# Nanobody mutations at the interface with a cystatin domain-containing protein

The target is a cystatin domain-containing protein from Boreoeutheria.

Target sequence: IESYFLATVEYALHIFNVKSKDTNAYRLVSILDSQREKGEERIETLMAFSMELKLRRTRCGKFDEDIDNCPFEENPELNNTFICFFTISIDPWRTMFQLLNKTCLEGT

Starting nanobody, numbered sequentially along the chain: QVQLQESGGGLVQAGGSLRLSCAASGRLFSNTLFGWFRQAPGTEREFVAAILGDGESKYYADSVKGRFTISIDKAKNTVYLQMNSLKPEDTAVYYCAAAELPGYGQLELYWGQGTQVTVSS

Modelled complex:
Amino acid sequence: IESYFLATVEYALHIFNVKSKDTNAYRLVSILDSQREKGEERIETLMAFSMELKLRRTRCGKFDEDIDNCPFEENPELNNTFICFFTISIDPWRTMFQLLNKTCLEGT
Amino acid sequence: QVQLQESGGGLVQAGGSLRLSCAASGRLFSNTLFGWFRQAPGTEREFVAAILGDGESKYYADSVKGRFTISIDKAKNTVYLQMNSLKPEDTAVYYCAAAELPGYGQLELYWGQGTQVTVSS
């Protein structure tokens, strides 16, 4: 079950960077909170997770090949952070990820 | 890749029992989710039971709780569905399924060919 949660964190990061208007990639700083949610109809076959993630701007472009090893941005004028709440579901029997909710606040 | 082969279906009288087997070729992971589904003519494929590859987490449809038991033999890479107190409405083709999630973007789903279960009154 934990590996399914970690996959939803990876999906959340991917979706954040794809939808971002910033040219630079963001990376996960920490998982601030998480919770497994109950599905409404097929709890046994649908997994949903809520998570609160801290993300920080890196020095790399979001289309660069090795974002995972990219240093964080240290310039105070460019070192944006976000705290984002995601709710994401997985339906393994349909091979689907779905973003159910996303709320992001720019941090300091 | 994972290939799944069901066996153990057949004709049984109401109240009887059958055990279905699903042999998986390939590697089983502890995070693989195995499932049994069934489909009667003119209906949609219906969830029956699921088990995580570690054997600890088991899930059942309400219509089969208390009558069906899912299990796994890790040494044989085989998932079982023990079906007791069978009813005519259990008549269907039963399919084994495996869902694997090695990482994000790699959610894979495999199906077996199906095995017919027929319960006569």

All structures and outcomes here come from computational prediction, and none is a laboratory measurement.

## CDR3 and the target helix

Y104G leaves the predicted affinity essentially unchanged, so the starting design remains the template. In CDR3, Tyr104 lies against the target's Glu10, Tyr11, His14 and Phe97, with a hydrogen bond to His14 and a backbone hydrogen bond to Glu10. Glycine only grazes Glu10. The contacts do not explain why so large a loss costs so little.

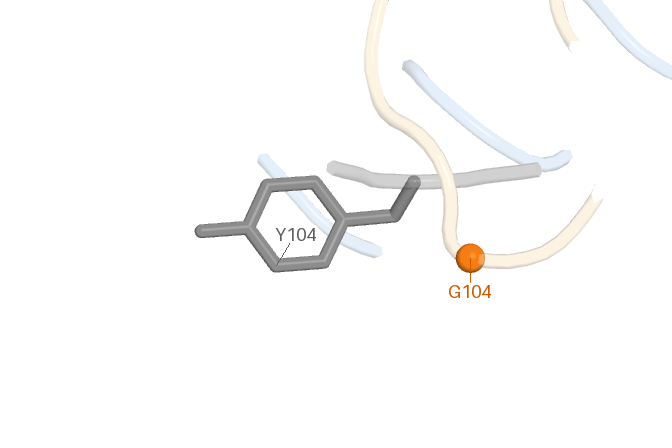
Y104G, with the old binder overlaid on the new pose and no target residue near enough to draw; close-ups show old side chains in gray, new ones in orange and target residues in blue. These views use one predicted model apiece and draw its polar contacts as dashes; the text follows the consensus of the predictions, so the two can differ.

N31S/G105Y ranks higher and becomes the template. In CDR1, Ser31 keeps the backbone hydrogen bond that Asn31 makes to the target's Tyr4, and packs against that residue instead of Ser3. In CDR3, Gly105 hardly reaches the target's Phe97, whereas Tyr105 covers Glu10, Tyr11, His14 and Phe97 and hydrogen-bonds to His14. It takes over the site from Tyr104, which now meets only Glu10. A ring with a polar tip suits this aromatic, partly polar patch, although the two mutations are not tested separately.

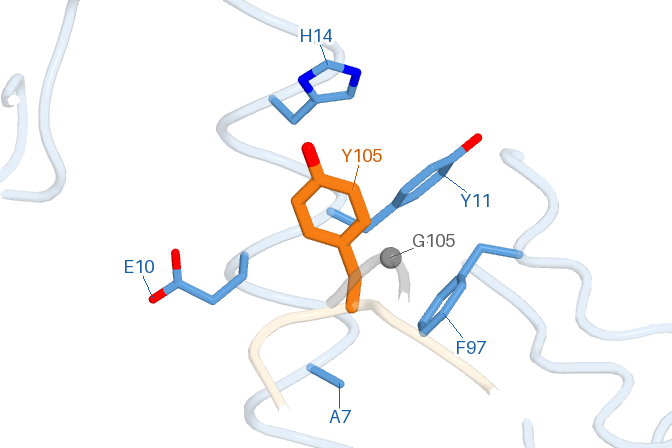
G105Y beside target residues Ala7, Glu10, Tyr11, His14 and Phe97.

## CDR1, CDR2 and the margins of the interface

With E56S, the design ranks level with the template, which is kept. Neither glutamate nor serine at this CDR2 position makes lasting contact with the target, which probably explains why removing the charge matters little.

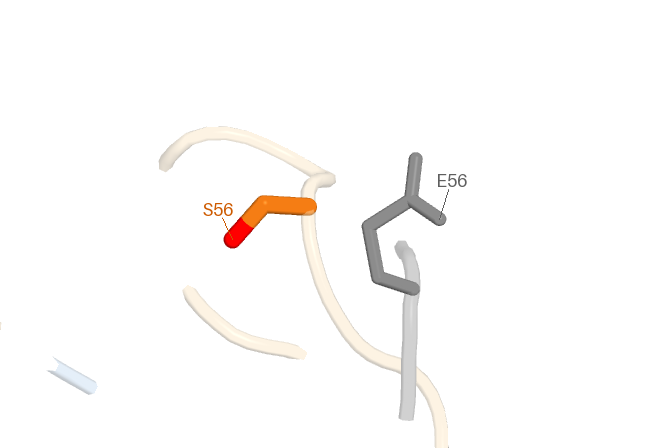
E56S, with no target residue close enough to be drawn.

L33I/Y104A is expected to bind about as well as the template and is not adopted. Leu33 in CDR1 rests on the target's Pro92 and Trp93; isoleucine preserves both contacts and also reaches Tyr4 and Leu46, with no evident net benefit. Ala104 still meets the target's Glu10, suggesting that this contact needs no ring.

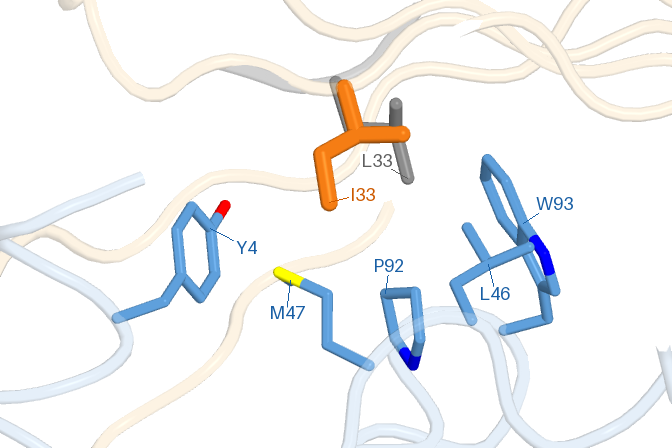
L33I among target residues Tyr4, Leu46, Met47, Pro92 and Trp93.

Predicted affinity falls sharply with S31F/G35K, and the variant is discarded. The nanobody docks in a different pose. Position 31 leaves the target's Tyr4, and the phenylalanine instead lies on Tyr11, Thr95 and Phe97, with a backbone hydrogen bond to His14. Gly35 sits at the edge of the target's Trp93, whereas Lys35 bonds to the backbone of the target's Phe63. A long, charged side chain may not fit beside Trp93, but either mutation could drive the move.

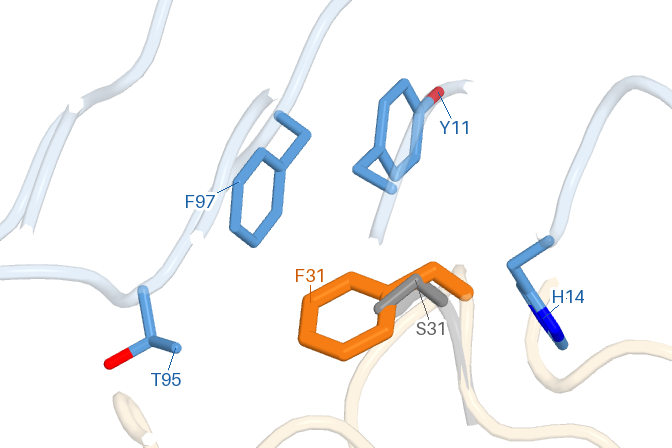
S31F near target residues Tyr11, His14, Thr95 and Phe97, with the old binder overlaid on the new pose.

P102V/Y104A is expected to be a stronger binder and is carried forward. Neither proline nor valine at CDR3 position 102 holds a contact with the target, and Ala104 meets Glu10 just as the tyrosine does. The contacts therefore leave the gain unexplained. Replacing proline may let the loop settle differently, but no variant isolates that effect.

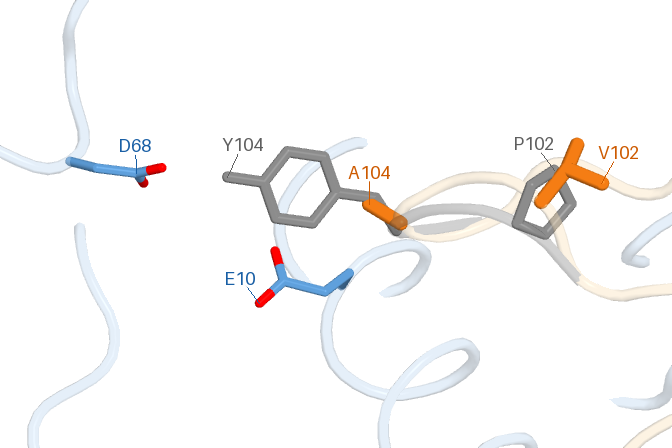
P102V/Y104A with target residues Glu10 and Asp68.

F34L/Y59F makes no appreciable difference to the ranking, so the template stands. Position 34 in CDR1 only brushes the target's Trp93 with either side chain. In CDR2, removing the hydroxyl of Tyr59 eliminates a hydrogen bond to the target's Arg36, and the ring shifts from Leu46 to Thr45. The binder's Leu33 also gains contact with Thr45. The Arg36 bond appears dispensable, or is offset by this repacking.

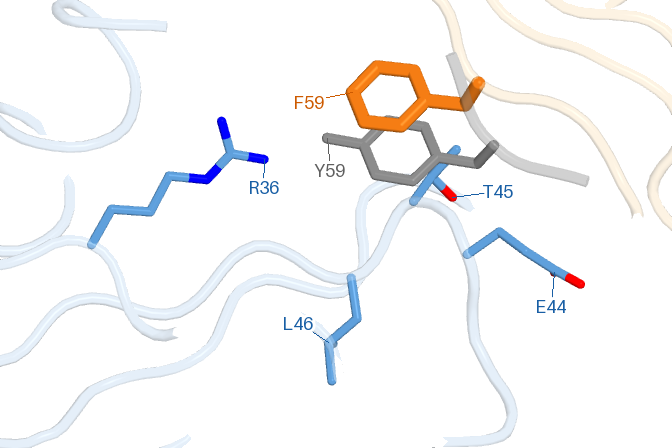
Y59F near target residues Arg36, Glu44, Thr45 and Leu46.

## Around the target's Pro92 and Trp93

A99V raises the predicted affinity and joins the template. Alanine and valine at this CDR3 position both sit against the target's Pro92 and Trp93. Since the partners are unchanged, the likely explanation is a closer fit, with two extra methyl groups filling space against the nonpolar rings.

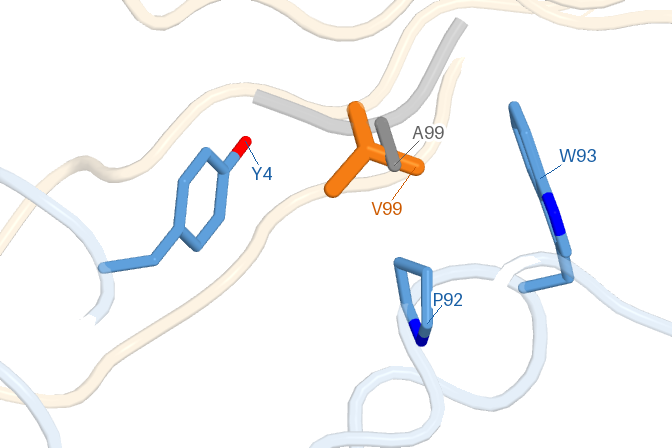
A99V beside target residues Tyr4, Pro92 and Trp93.

L101V/L109F ranks lower and is dropped. Both positions are in CDR3. Val101 retains the leucine's contacts with the target's Ser3 and Ala7 and adds Tyr4, while Phe109 lies on Trp93 as the leucine does. The binder's Ser31 gains a hydrogen bond to the target's Ser3, and framework Phe47 gains contacts with Glu44 and Thr45. These added contacts do not account for the decline, which may reflect a poorer fit of either new side chain.

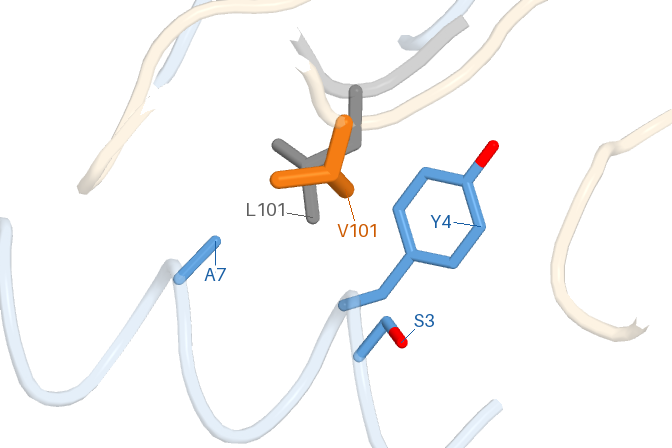
L101V with target residues Ser3, Tyr4 and Ala7.

By the model, L33E/A50P is less likely to bind, and the template is retained. Glu33 gives up the target's Pro92 and Trp93 and meets only Tyr4, while Pro50 in CDR2 loses alanine's marginal contact with Thr45 and Trp93. The binder's Phe47 leaves Trp93 and gains Thr45, its Leu107 reaches Tyr4, and its Tyr59 no longer bonds to Arg36. A carboxylate is a poor match for nonpolar rings, though the proline may also distort the binder's backbone.

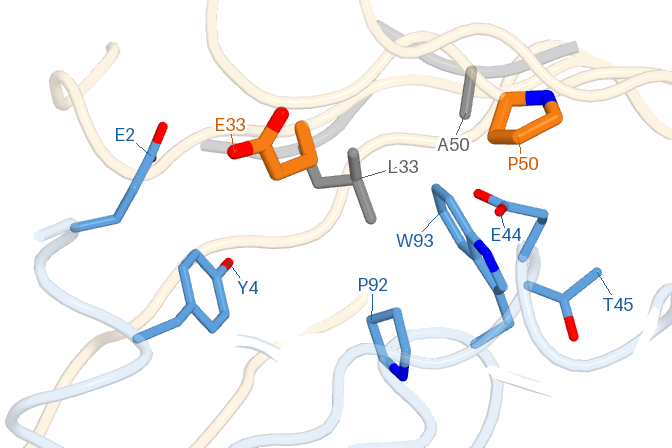
L33E/A50P among target residues Glu2, Tyr4, Glu44, Thr45, Pro92 and Trp93.

## The target strand and the neighboring rings

V99I/L107T is expected to be a much weaker binder and is not kept. Ile99 touches the target's Pro92 and Trp93 as valine does, but the binder's Phe47 loses Trp93. Leu107 in CDR3 spans Thr95 and Phe97 on the target's strand, whereas the shorter, more polar threonine reaches only Thr95. Uncovering Phe97 is a plausible cause, as is crowding by the larger isoleucine.

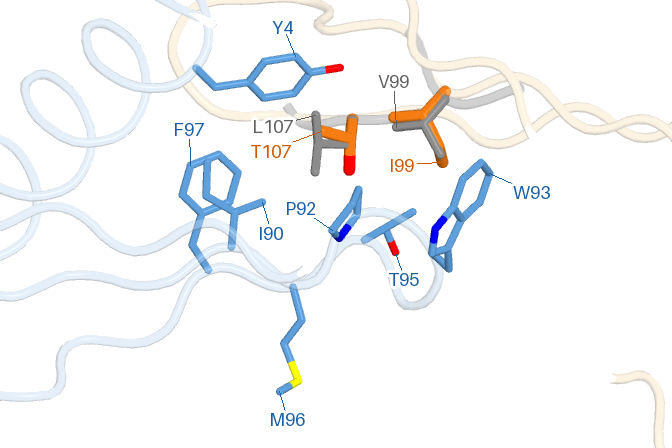
V99I/L107T with target residues Tyr4, Ile90, Pro92, Trp93, Thr95, Met96 and Phe97.

L33F/L107S ranks far below the template and is also set aside. The model cannot place this nanobody reliably, so its new contacts cannot be interpreted. The replaced leucines cover the target's Pro92 and Trp93, and Thr95 and Phe97, respectively. A small polar residue at binder position 107 again accompanies a large decline, which suggests a need for hydrophobic bulk there without clearing Phe33.

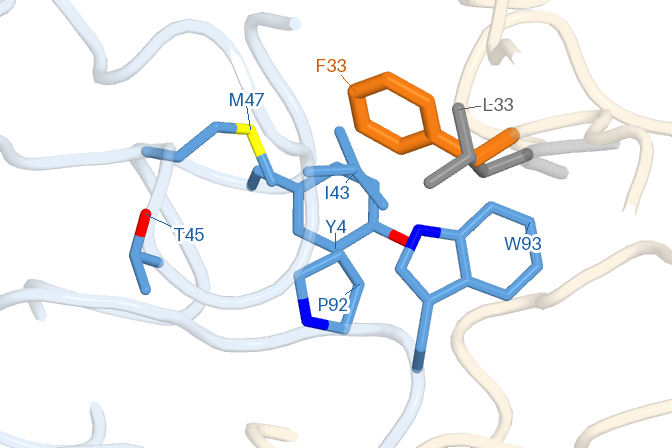
L33F with target residues Tyr4, Ile43, Thr45, Met47, Pro92 and Trp93.

Y105P lowers the predicted affinity, so tyrosine stays. Proline still meets the target's Tyr11 and Phe97 but loses Glu10 and His14, including the hydrogen bond. A new contact between the binder's Ala104 and the target's Ala7 does not make up the difference. This single mutation supports a role for the tyrosine's reach and polar tip, although proline also constrains the loop.

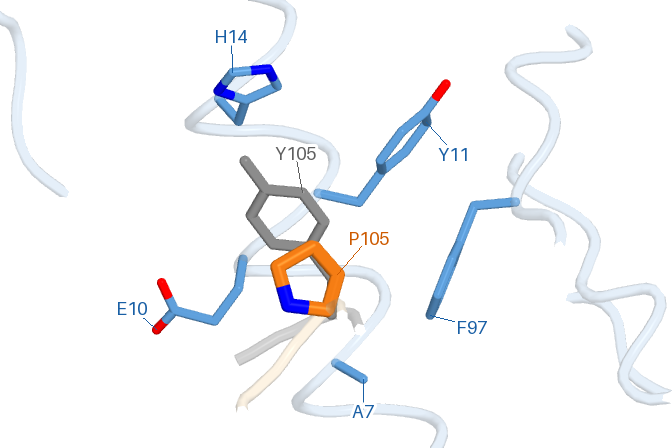
Y105P beside target residues Ala7, Glu10, Tyr11, His14 and Phe97.

V99F is predicted to bind more weakly and is not adopted. The phenylalanine keeps the target's Pro92 and reaches Tyr4, Ile90 and Thr95, but loses Trp93. The binder's Leu107 and Leu109 gain contacts with Met96 and Thr95, respectively. With valine ranking above both alanine and phenylalanine, the site appears to favor a modest size, and a broader footprint does not replace a close fit on Trp93.

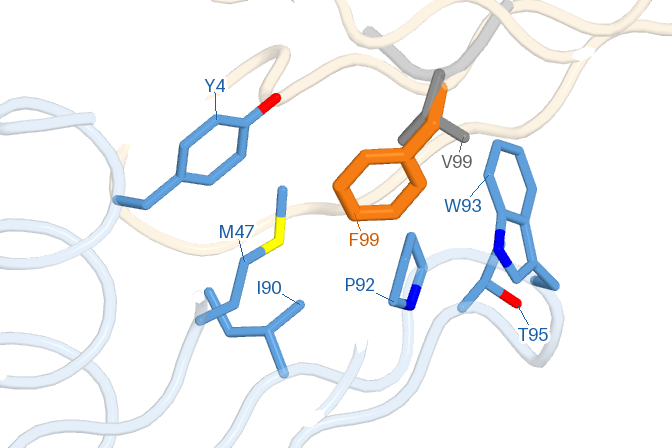
V99F among target residues Tyr4, Met47, Ile90, Pro92, Trp93 and Thr95.

## CDR1 and CDR3 across the binding face

L33W ranks alongside the template, which remains unchanged. Tryptophan preserves the contacts with the target's Pro92 and Trp93 and extends to Tyr4, Thr45 and Met47. Meanwhile, the binder's Phe47 loses Trp93 and gains Thr45, its Tyr59 trades the Arg36 bond for contact with Glu44, and its Asp62 approaches the like-charged Glu44. Gains and losses may cancel. Position 33 evidently accepts a large ring, making size alone an unlikely explanation for the L33F/L107S result.

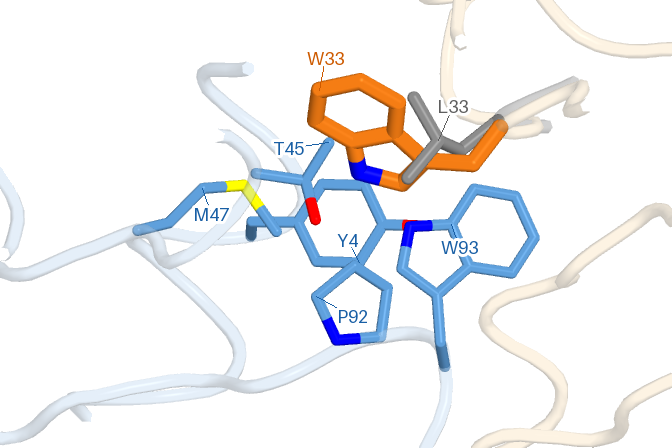
L33W with target residues Tyr4, Thr45, Met47, Pro92 and Trp93.

Predicted affinity holds steady with A104G/Q106H, and neither mutation is carried forward. Gly104 loosens alanine's contact with the target's Glu10 and just grazes Ala7. His106 loses glutamine's faint contact with Phe97, while the binder's Phe47 picks up Glu44 and Thr45. The side chains at these two CDR3 positions seem to contribute little.

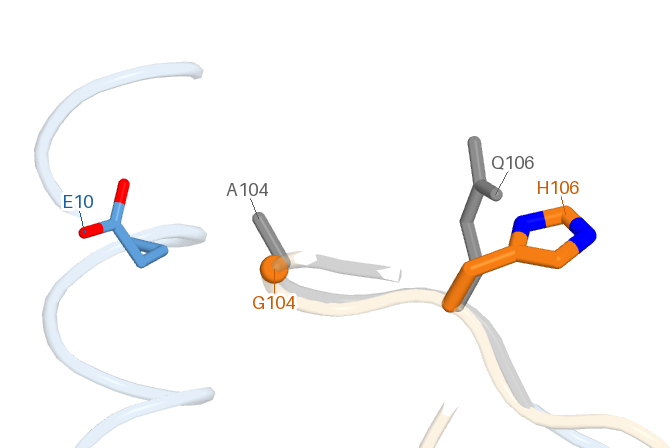
A104G/Q106H with target residue Glu10.

G35S/A97R is far less likely to bind, by the model, and is discarded. The binder's Ala97, at the base of CDR3, sits directly against the target's Trp93; arginine only skims Pro92 and Trp93, and Ser35 makes no lasting contact. The binder's Leu33, Phe47 and Val99 all lose Trp93, and new contacts from its Trp111 to Trp93 and Leu109 to Thr95 do not compensate. The bulky, charged arginine probably disrupts the pocket around the tryptophan, though serine may contribute.

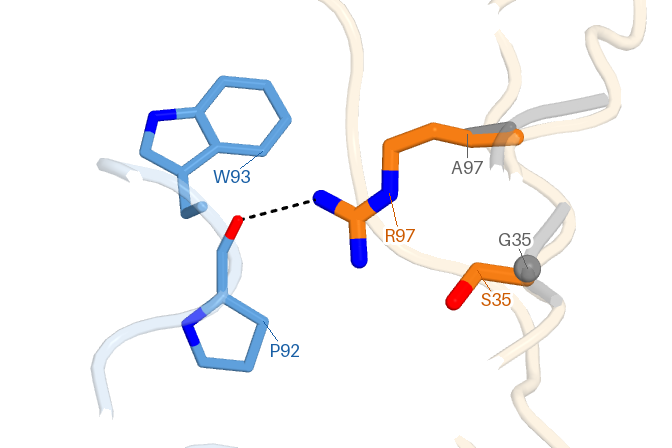
G35S/A97R beside target residues Pro92 and Trp93.

L33I/E100Q produces no clear change in rank and is not adopted. Ile33 keeps the target's Trp93 but exchanges Pro92 for Tyr4. In CDR3, Glu100 has no stable partner, and glutamine only brushes Tyr4. The binder's Ser31 gains packing on Tyr4 while its Phe47 loses Trp93, again suggesting that some rearrangement is tolerated when position 33 stays on the tryptophan.

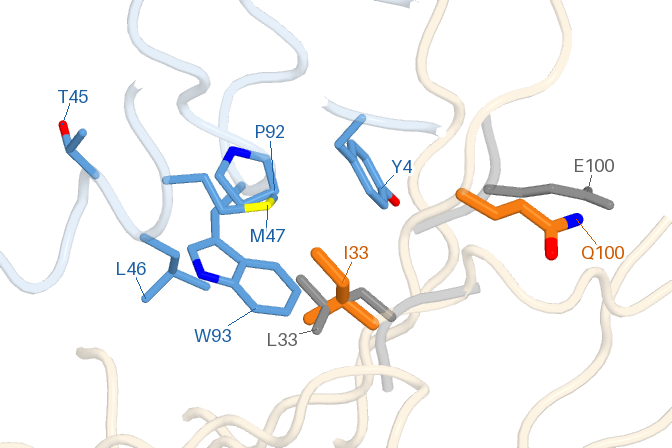
L33I/E100Q with target residues Tyr4, Thr45, Leu46, Met47, Pro92 and Trp93.

## The interface as a whole

The best design carries N31S/A99V/P102V/Y104A/G105Y. It ranks far above the starting nanobody, and its interface is predicted with confidence.

Final sequence: QVQLQESGGGLVQAGGSLRLSCAASGRLFSSTLFGWFRQAPGTEREFVAAILGDGESKYYADSVKGRFTISIDKAKNTVYLQMNSLKPEDTAVYYCAAVELVGAYQLELYWGQGTQVTVSS

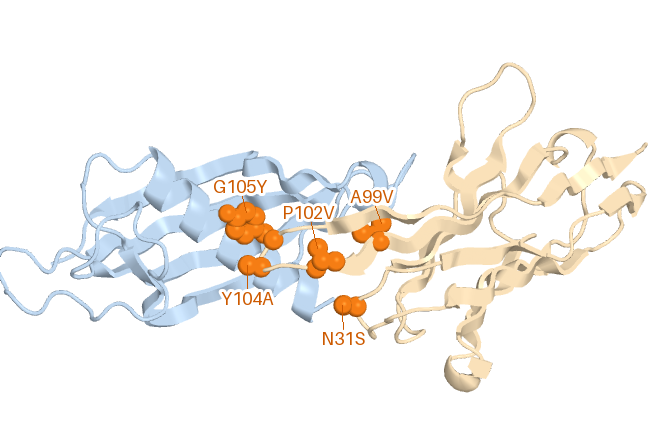
The final complex, with the target in pale blue, the binder in pale orange and side chains that differ from the start as orange spheres.

The predictions favor a close, nonpolar pocket around the target's Trp93 and neighboring Pro92, formed by the binder's Leu33, Phe37, Phe47, Ala97, Val99 and Leu109. Valine is the best residue tried at position 99, while position 33 accepts leucine, isoleucine or tryptophan. Small residues appear safest at 35 and 97, although the evidence comes from paired mutations.

A second patch, the target's Glu10, Tyr11, His14 and Phe97, is well served by a tyrosine at binder position 105 that hydrogen-bonds to His14. Beside it, a leucine at 107 covers the target's Thr95 and Phe97. Near the target's N terminus, the binder's Ser31 makes a backbone hydrogen bond to Tyr4, and Leu101 rests on Ser3 and Ala7. Binder positions 56, 100, 104 and 106 tolerate the changes tried, and the bond from Tyr59 to the target's Arg36 appears optional.

The predictions disfavor phenylalanine at binder position 99 and proline at 105. With less certainty, they also argue against charged residues at 33, 35 or 97 and small polar residues at 107. Extra contacts alone do not reliably raise the predicted affinity; the highest-ranking design keeps Trp93 closely enclosed and the Phe97 patch covered.